# Designing a minibinder against an Erysipelotrichales phage tail protein

The target was a phage tail protein from Erysipelotrichales.

Target sequence: MNIEYIVKLDGRILPHVTACTSGINDLVSDKSGRITASGKMVRYMIDRIPSLKLEFAVMPQEEMQPLLESLAKPSFEVEWFVPELGVYKKQQFYCGEHVPKIKSTSPLLYDAMSIELIPYEGSKGW

Starting binder: SPQFRQLSIPEQREYADRMNKSVKIVLRVAKEDGDKDLARESSARLDVLADLYKELRAREAAQ

The predicted pose of the binder on its target:
Amino acid sequence: MNIEYIVKLDGRILPHVTACTSGINDLVSDKSGRITASGKMVRYMIDRIPSLKLEFAVMPQEEMQPLLESLAKPSFEVEWFVPELGVYKKQQFYCGEHVPKIKSTSPLLYDAMSIELIPYEGSKGW
Amino acid sequence: SPQFRQLSIPEQREYADRMNKSVKIVLRVAKEDGDKDLARESSARLDVLADLYKELRAREAAQ
């Protein structure tokens, strides 16, 4: 069940989180590439960039509205569990997309939603 | 769970109260609309919340 998906945004617990997908992506230099003469791949690592995707259950307007207001901010602090480290981390993110779909009216309910959170900075050498 | 260790007991109760209220609304609408999958999911979420309330009551009584 979703108790293990406690995610905080600006210190507040996000409602109805059904999945929290945490990943790490390598940022490599433009100097990286395959050497034509040997075919060898050369990668110059600059940083490791966290990635975060959240999925939400169907929820009513009273829960969806403050969520959307928070996601619309230019940036916000997210605290989430990083599987590679076994601990929680906090970083500044913004939301790449948030597309609520009405499921029902009277009362107003929204379909399950998925969002991607994009970090402003890399891992800072975690 | 390790995530819940970060929350105080009052914070856990506040979260549970919010979720319980919201999930009951979703369940009512799912039943009215004949959405059996959503009703089943919502009922399962209420069962988890009921277990959480039992644990919270026990911990609160021990305080």

All structures and binding changes described here were computational predictions, not experimental observations.

## 1. D35->P and L38->R

Making D35->P and L38->R in the starting binder was predicted to be highly deleterious. Binder D35, in a loop, had formed a salt bridge with target K103, while L38, in helix 3, had rested against target V58 and K103. The variant could not be placed reliably on the target. Removing an acid and adding a positive charge near a lysine may have been unfavorable, as may proline's backbone constraint.

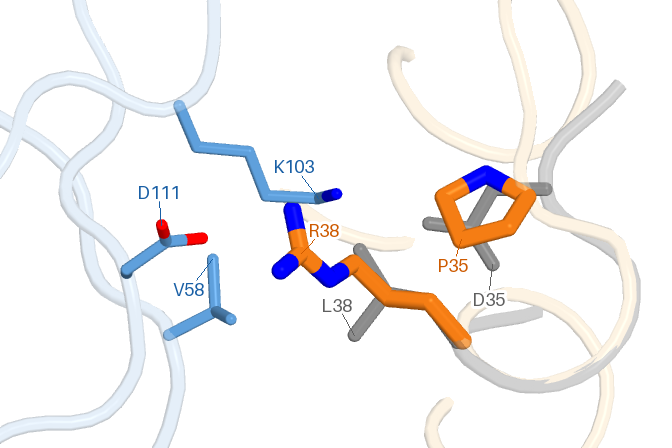
D35->P and L38->R are overlaid on the earlier pose near target V58, K103 and D111, with old side chains gray, new ones orange and target residues blue. Throughout, dashed lines are the polar contacts of just the one model drawn; the discussion ignores those that don't recur across predictions.

## 2. I25->M and D35->S

The pair I25->M and D35->S was predicted to be neutral, so the starting design remained the running best. In helix 2, binder I25 had only grazed target P107 and L109, whereas methionine settled against target P60 and P107. Serine gave up the salt bridge to target K103. Either that bridge was dispensable or the new packing offset its loss.

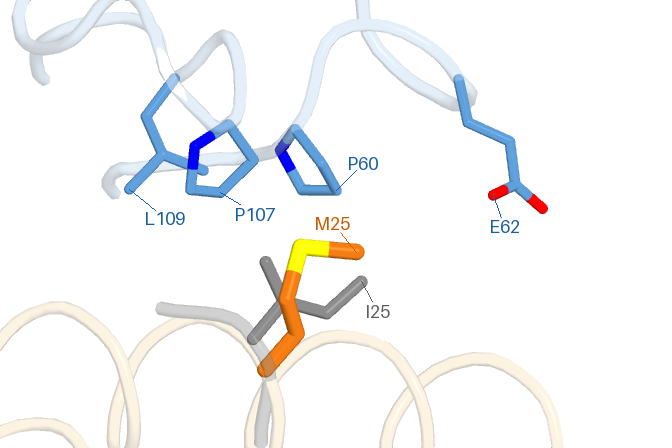
I25->M is shown with target P60, P107 and L109.

## 3. M19->F

With M19->F, predicted binding was weaker. Binder M19, in helix 2, had lain against target P15 and H16, but phenylalanine kept only H16. Binder R45 also lost its hydrogen bond to that histidine, and binder R18 came near the like-charged target R12. A rigid ring probably fitted this site less well than flexible methionine.

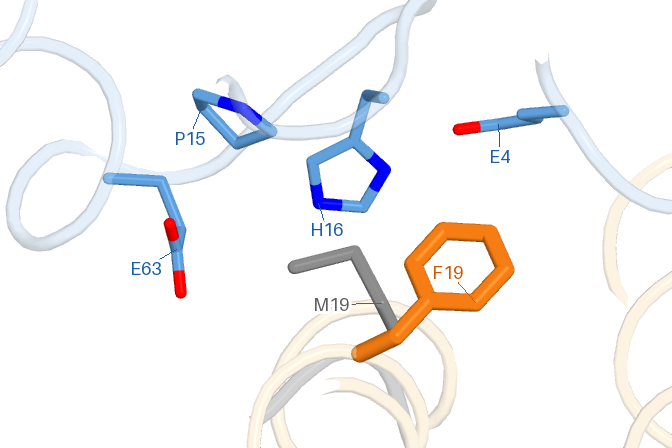
M19->F is shown with target E4, P15, H16 and E63.

## 4. D35->Y

D35->Y produced a large predicted loss. It removed the binder loop's acidic partner for target K103, and no dependable bound arrangement emerged. Because serine had been tolerated here alongside I25->M, the missing charge may not have been the whole explanation. Tyrosine's bulk may also have suited the loop poorly.

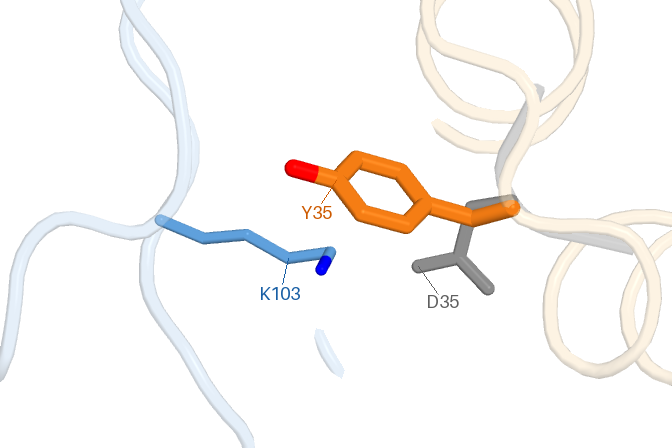
D35->Y is overlaid on the earlier pose beside target K103.

## 5. M19->Y and L38->I

The modelled interaction became much weaker with M19->Y and L38->I. Binder M19 had contacted target P15 and H16, and binder L38 had contacted target V58 and K103. The variant's placement was too uncertain to assign new contacts. Another ring at position 19 was a plausible liability, and isoleucine's branching near the backbone could have disturbed helix 3.

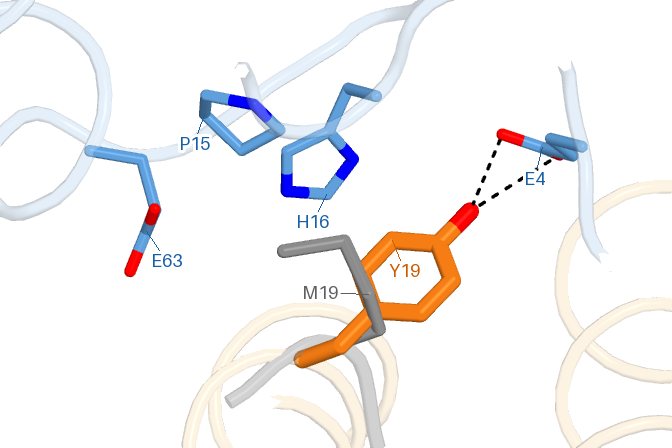
M19->Y is shown with target E4, P15, H16 and E63.

## 6. F4->L and E41->D

F4->L with E41->D was predicted to be tolerated, but was not carried forward. In helix 1, binder F4 had reached target I3 and I6, while the smaller leucine reached only I3, which binder L52 now also touched. Shortening binder E41 in helix 3 removed a marginal contact with target A57. Neither original side chain appeared essential.

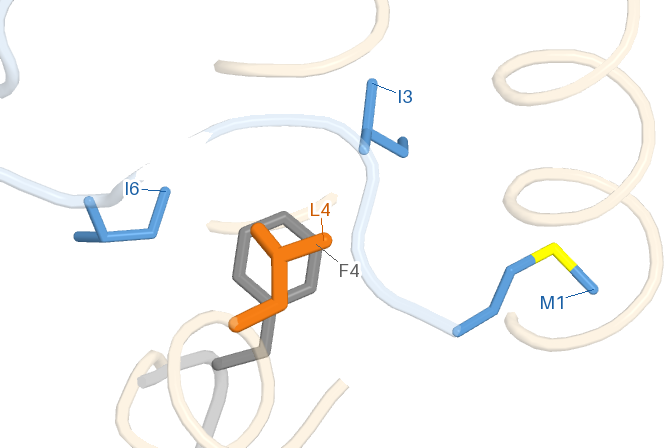
F4->L is shown with target M1, I3 and I6.

## 7. Q6->K

Predicted binding was essentially unchanged by Q6->K, and the running best stayed the same. Binder Q6, in helix 1, had leaned on target Y88, whereas lysine found no stable partner. The glutamine contact therefore seemed to contribute little.

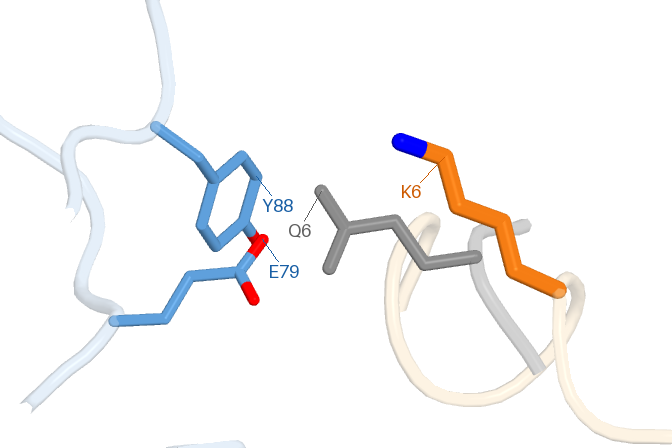
Q6->K is shown with target E79 and Y88.

## 8. R18->A

R18->A was predicted to be deleterious. Binder R18, in helix 2, had formed a salt bridge with target E63, which the short, uncharged alanine hardly reached. This single substitution suggested that the charge pair helped the starting design.

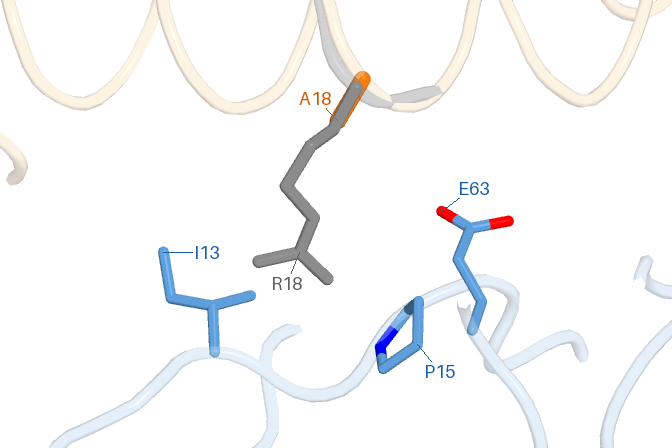
R18->A is shown with target I13, P15 and E63.

## 9. M19->Y and D33->Q

Combining M19->Y with D33->Q gave a predicted loss. Binder Y19 touched target M1 and H16 instead of P15 and H16. Further along helix 2, glutamine preserved the aspartate's hydrogen bond to target S104. New contacts from binder S1 to target E4 and binder L49 to target M1 did not compensate. The resemblance to M19->F pointed toward the ring, although its effect was not isolated.

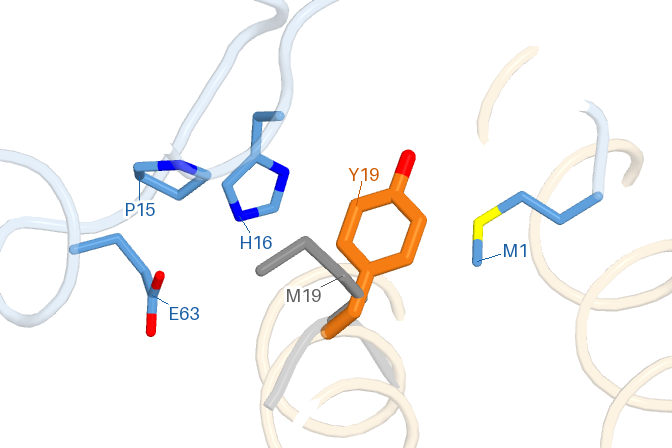
M19->Y is shown with target M1, P15, H16 and E63.

## 10. R18->D and R45->V

R18->D with R45->V was predicted to be severely damaging. Binder R18 had paired with target E63, and binder R45, in helix 3, had lain against and hydrogen-bonded to target H16. No trustworthy complex was obtained. Aspartate could have repelled target E63, while valine's side chain could not replace arginine's reach or hydrogen bonding.

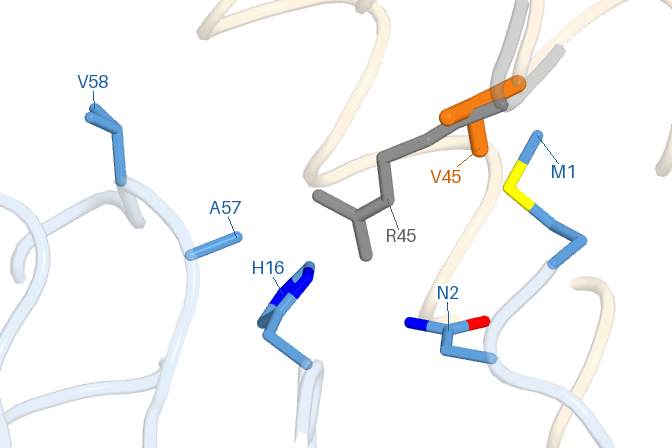
R45->V is overlaid on the earlier pose near target N2, H16, A57 and V58.

## 11. R18->S and V29->E

Predicted binding was far weaker with R18->S and V29->E. Serine removed the charge that had paired with target E63, and glutamate replaced a helix 2 valine nestled against target P107 and L109. The new binding geometry was uncertain, but placing a charge on that nonpolar patch probably added to the cost of losing arginine.

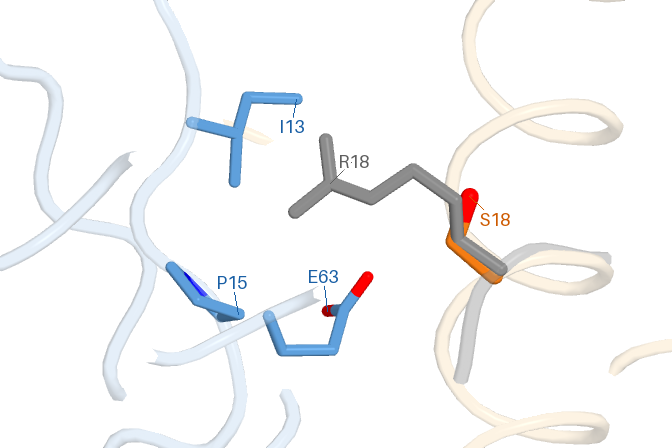
R18->S is overlaid on the earlier pose near target I13, P15 and E63.

## 12. P2->I and S8->T

P2->I with S8->T was predicted to be beneficial, and this variant became the running best. Neither position, in helix 1 and the following loop respectively, contacted the target consistently before or after. Elsewhere, binder Q3 gained contact with target Y5 and a hydrogen bond to the backbone of target I6. Binder L52 reached target E4, while binder F4 lost its packing against target I6. The effect seemed indirect, perhaps an adjustment of helix 1, and could not be assigned to either substitution.

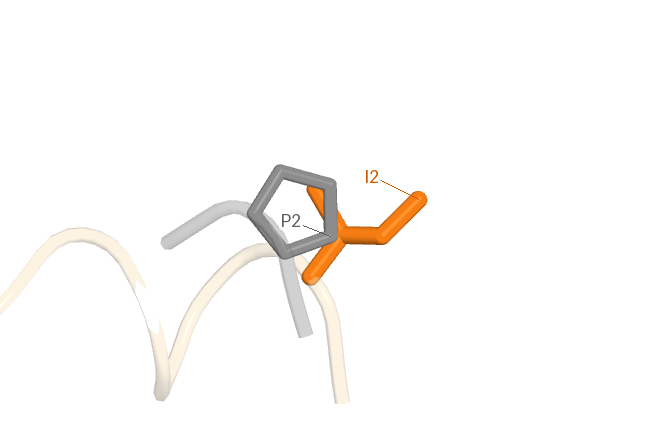
P2->I is shown with no target residue near enough to be drawn.

## 13. Y15->E and D33->E

Adding Y15->E and D33->E to the new running best caused a large predicted loss. Binder Y15, in helix 2, had covered target I6 and I13 and hydrogen-bonded to target E4; glutamate retained only I13. Binder E33 hydrogen-bonded to target S104, but the binder shifted, separating its E11, M19 and L52 from target K8, P15 and E4, respectively. Trading an aromatic ring for an acid beside nonpolar residues and another acid was the likelier problem.

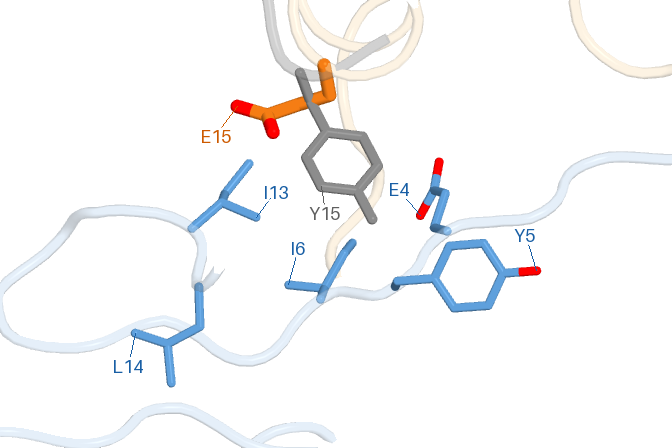
Y15->E is shown with target E4, I6 and I13.

## 14. D33->E

On its own, D33->E was predicted to be advantageous, and it joined I2 and T8 in the running best. Binder D33 had hydrogen-bonded to target S104 in the starting design but only brushed it after variant 12. Glutamate restored the bond, presumably through its extra reach. This also implicated Y15->E in the preceding loss.

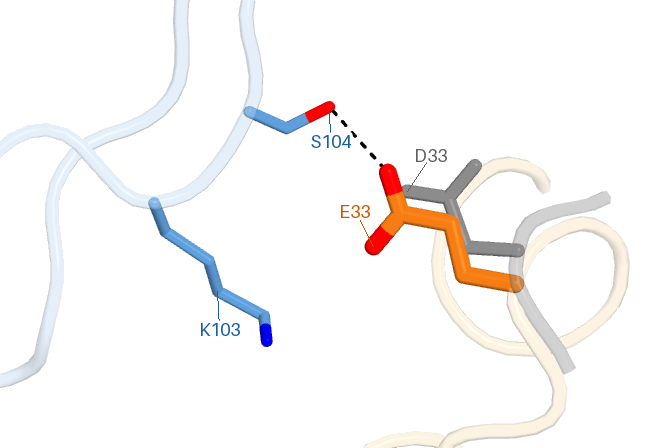
D33->E is shown with target K103 and S104.

## 15. Y15->H and M19->Y

The modelled interaction weakened sharply with Y15->H and M19->Y. Histidine kept the hydrogen bond to target E4 and contact with target I13, but no longer reached target I6. Binder Q3 also lost its hold on target Y5 and I6. Binder R18 approached the like-charged target R12, while binder S22 gained a hydrogen bond to target H16.

The smaller ring at position 15 may have loosened the region around target I6, though the substitutions were not separated. Binder Y19 retained target P15 and H16 here, so losing P15 could not explain every setback involving a ring at position 19.

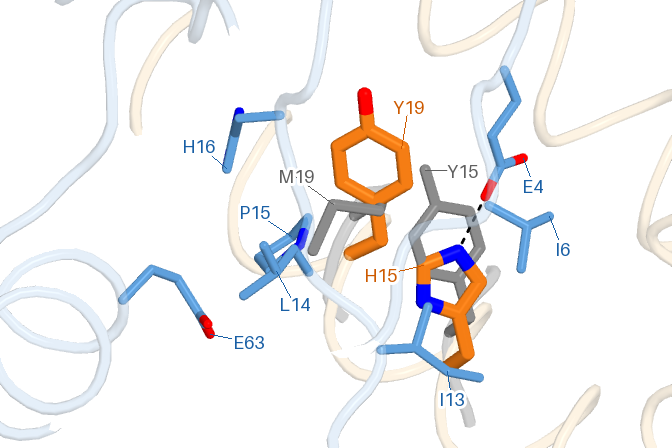
Y15->H and M19->Y are shown with target E4, I6, I13, P15 and H16.

## 16. V26->N

V26->N was predicted to be strongly deleterious. Binder V26, in helix 2, had fitted against target V58 and L109, and the variant had no well-defined position on the target. Asparagine's amide probably could not replace its hydrogen bonds to water against these nonpolar side chains, and it may also have destabilized the helix.

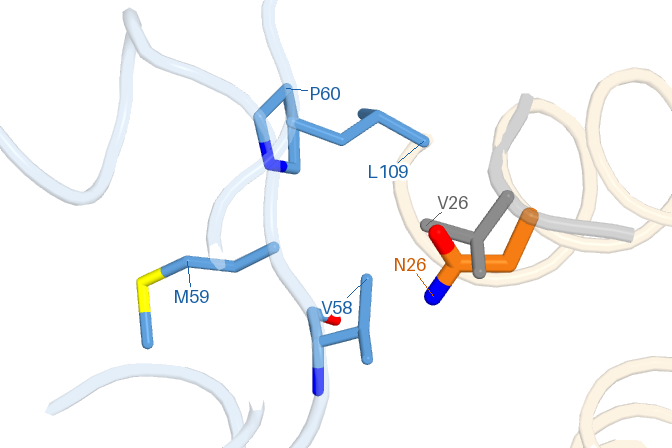
V26->N is overlaid on the earlier pose near target V58, P60 and L109.

## 17. Q3->Y and Q6->H

Q3->Y with Q6->H brought a predicted gain, and both helix 1 substitutions entered the running best. Tyrosine gave up glutamine's hydrogen bond to the backbone of target I6, but kept contact with target Y5 and I6 and extended to I3 and F81. Histidine stayed against target Y88 and added packing and a hydrogen bond with target E79. Binder I2 now touched target F81 too. The rings seemed to cover this largely nonpolar surface more fully, though their individual contributions were unresolved.

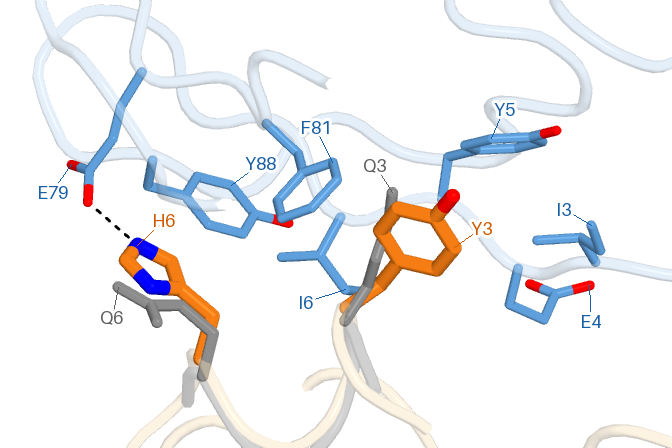
Q3->Y and Q6->H are shown with target I3, Y5, I6, E79, F81 and Y88.

## 18. I2->E and R57->E

With I2->E and R57->E, predicted binding was weaker. Glutamate at binder position 2 lost the contact with target F81, while position 57, in helix 3, had no lasting target contact in either form. Binder Y3 left target I3 but gained hydrogen bonds with target I6 and Y88. Binder E11 and L52 lost packing against target I13 and E4, respectively. Reduced nonpolar contact was a plausible cause, although the charge reversal at position 57 could have acted indirectly.

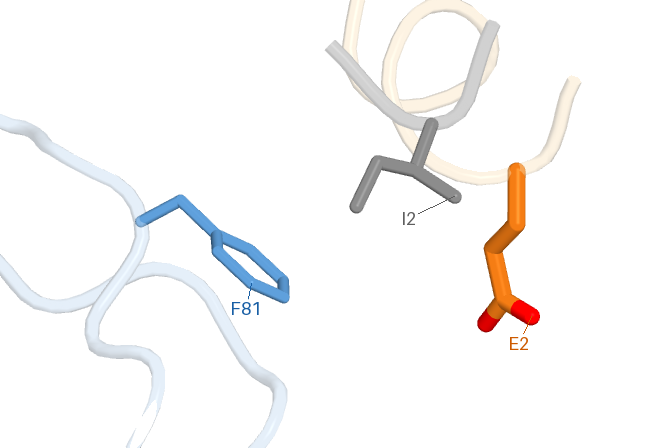
I2->E is shown with target F81.

## 19. F4->K and R45->K

F4->K with R45->K was predicted to be very damaging. Binder R45 had formed a salt bridge with target E4 and a hydrogen bond with target H16, whereas lysine only skimmed target H16 and A57. Binder F4 had scarcely touched target I6, and K4 found no steady partner. Neighboring binder Y3 lost target Y5, I6 and F81, and new contacts from binder Y15 and S22 to target M1 and H16 did not compensate. Positive charge alone apparently could not reproduce arginine's contacts, and lysine at position 4 may have unsettled helix 1.

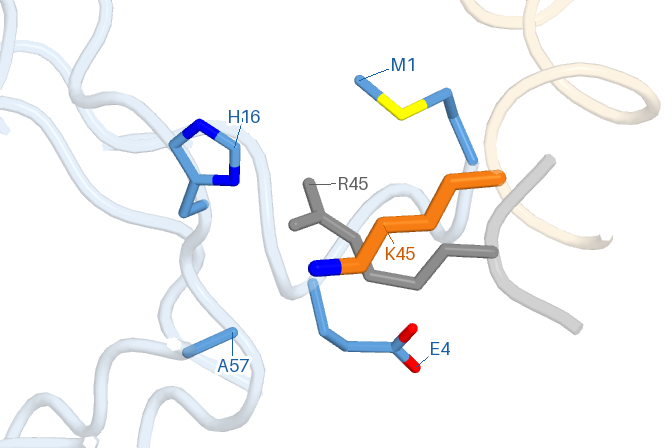
R45->K is shown with target E4, H16 and A57.

## The resulting design and the target's preferences

The overall best was variant 17, carrying P2->I, Q3->Y, Q6->H, S8->T and D33->E. Its predicted binding was far stronger than that of the starting design, and its interface was modelled with confidence.

Final binder: SIYFRHLTIPEQREYADRMNKSVKIVLRVAKEEGDKDLARESSARLDVLADLYKELRAREAAQ

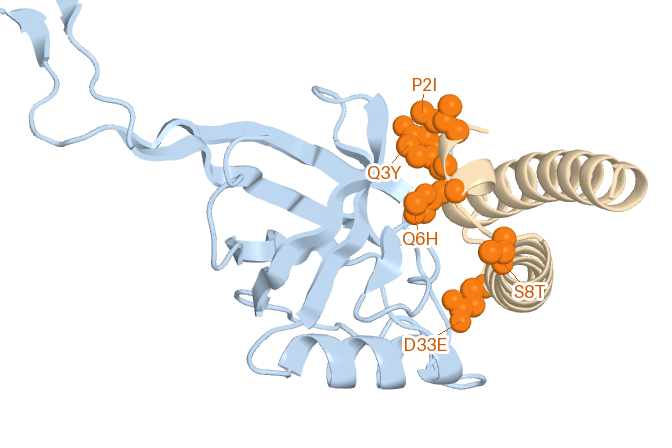
The final complex is shown with the target pale blue, the binder pale orange and side chains that differ from the start as orange spheres.

The predictions favored nonpolar coverage along binder helix 2: tyrosine at 15 over target I6 and I13, with a hydrogen bond to target E4; flexible methionine at 19 against target P15 and H16; and small hydrophobic residues at 26 and 29 against the target's V58, P107 and L109 patch. Binder L38 adjoined this patch. In helix 1, they favored Y3 and H6 together, spanning the target surface from I3 and I6 to E79, F81 and Y88, with nonpolar binder I2 alongside.

Around these contacts, the predictions favored glutamate at binder position 33 to reach target S104 and arginine at 45 to engage target E4 and H16, although position 45 was never changed alone. A small polar residue suited loop position 35 near target K103. Binder R18 appeared useful early on, but its salt bridge to target E63 was not among the final contacts.

They disfavored rings at binder position 19, acid at 15, asparagine at 26 and tyrosine at 35. On the less direct evidence of paired substitutions, they also argued against histidine at 15, proline at 35, replacing L38 and introducing charge at 2, 4 or 29.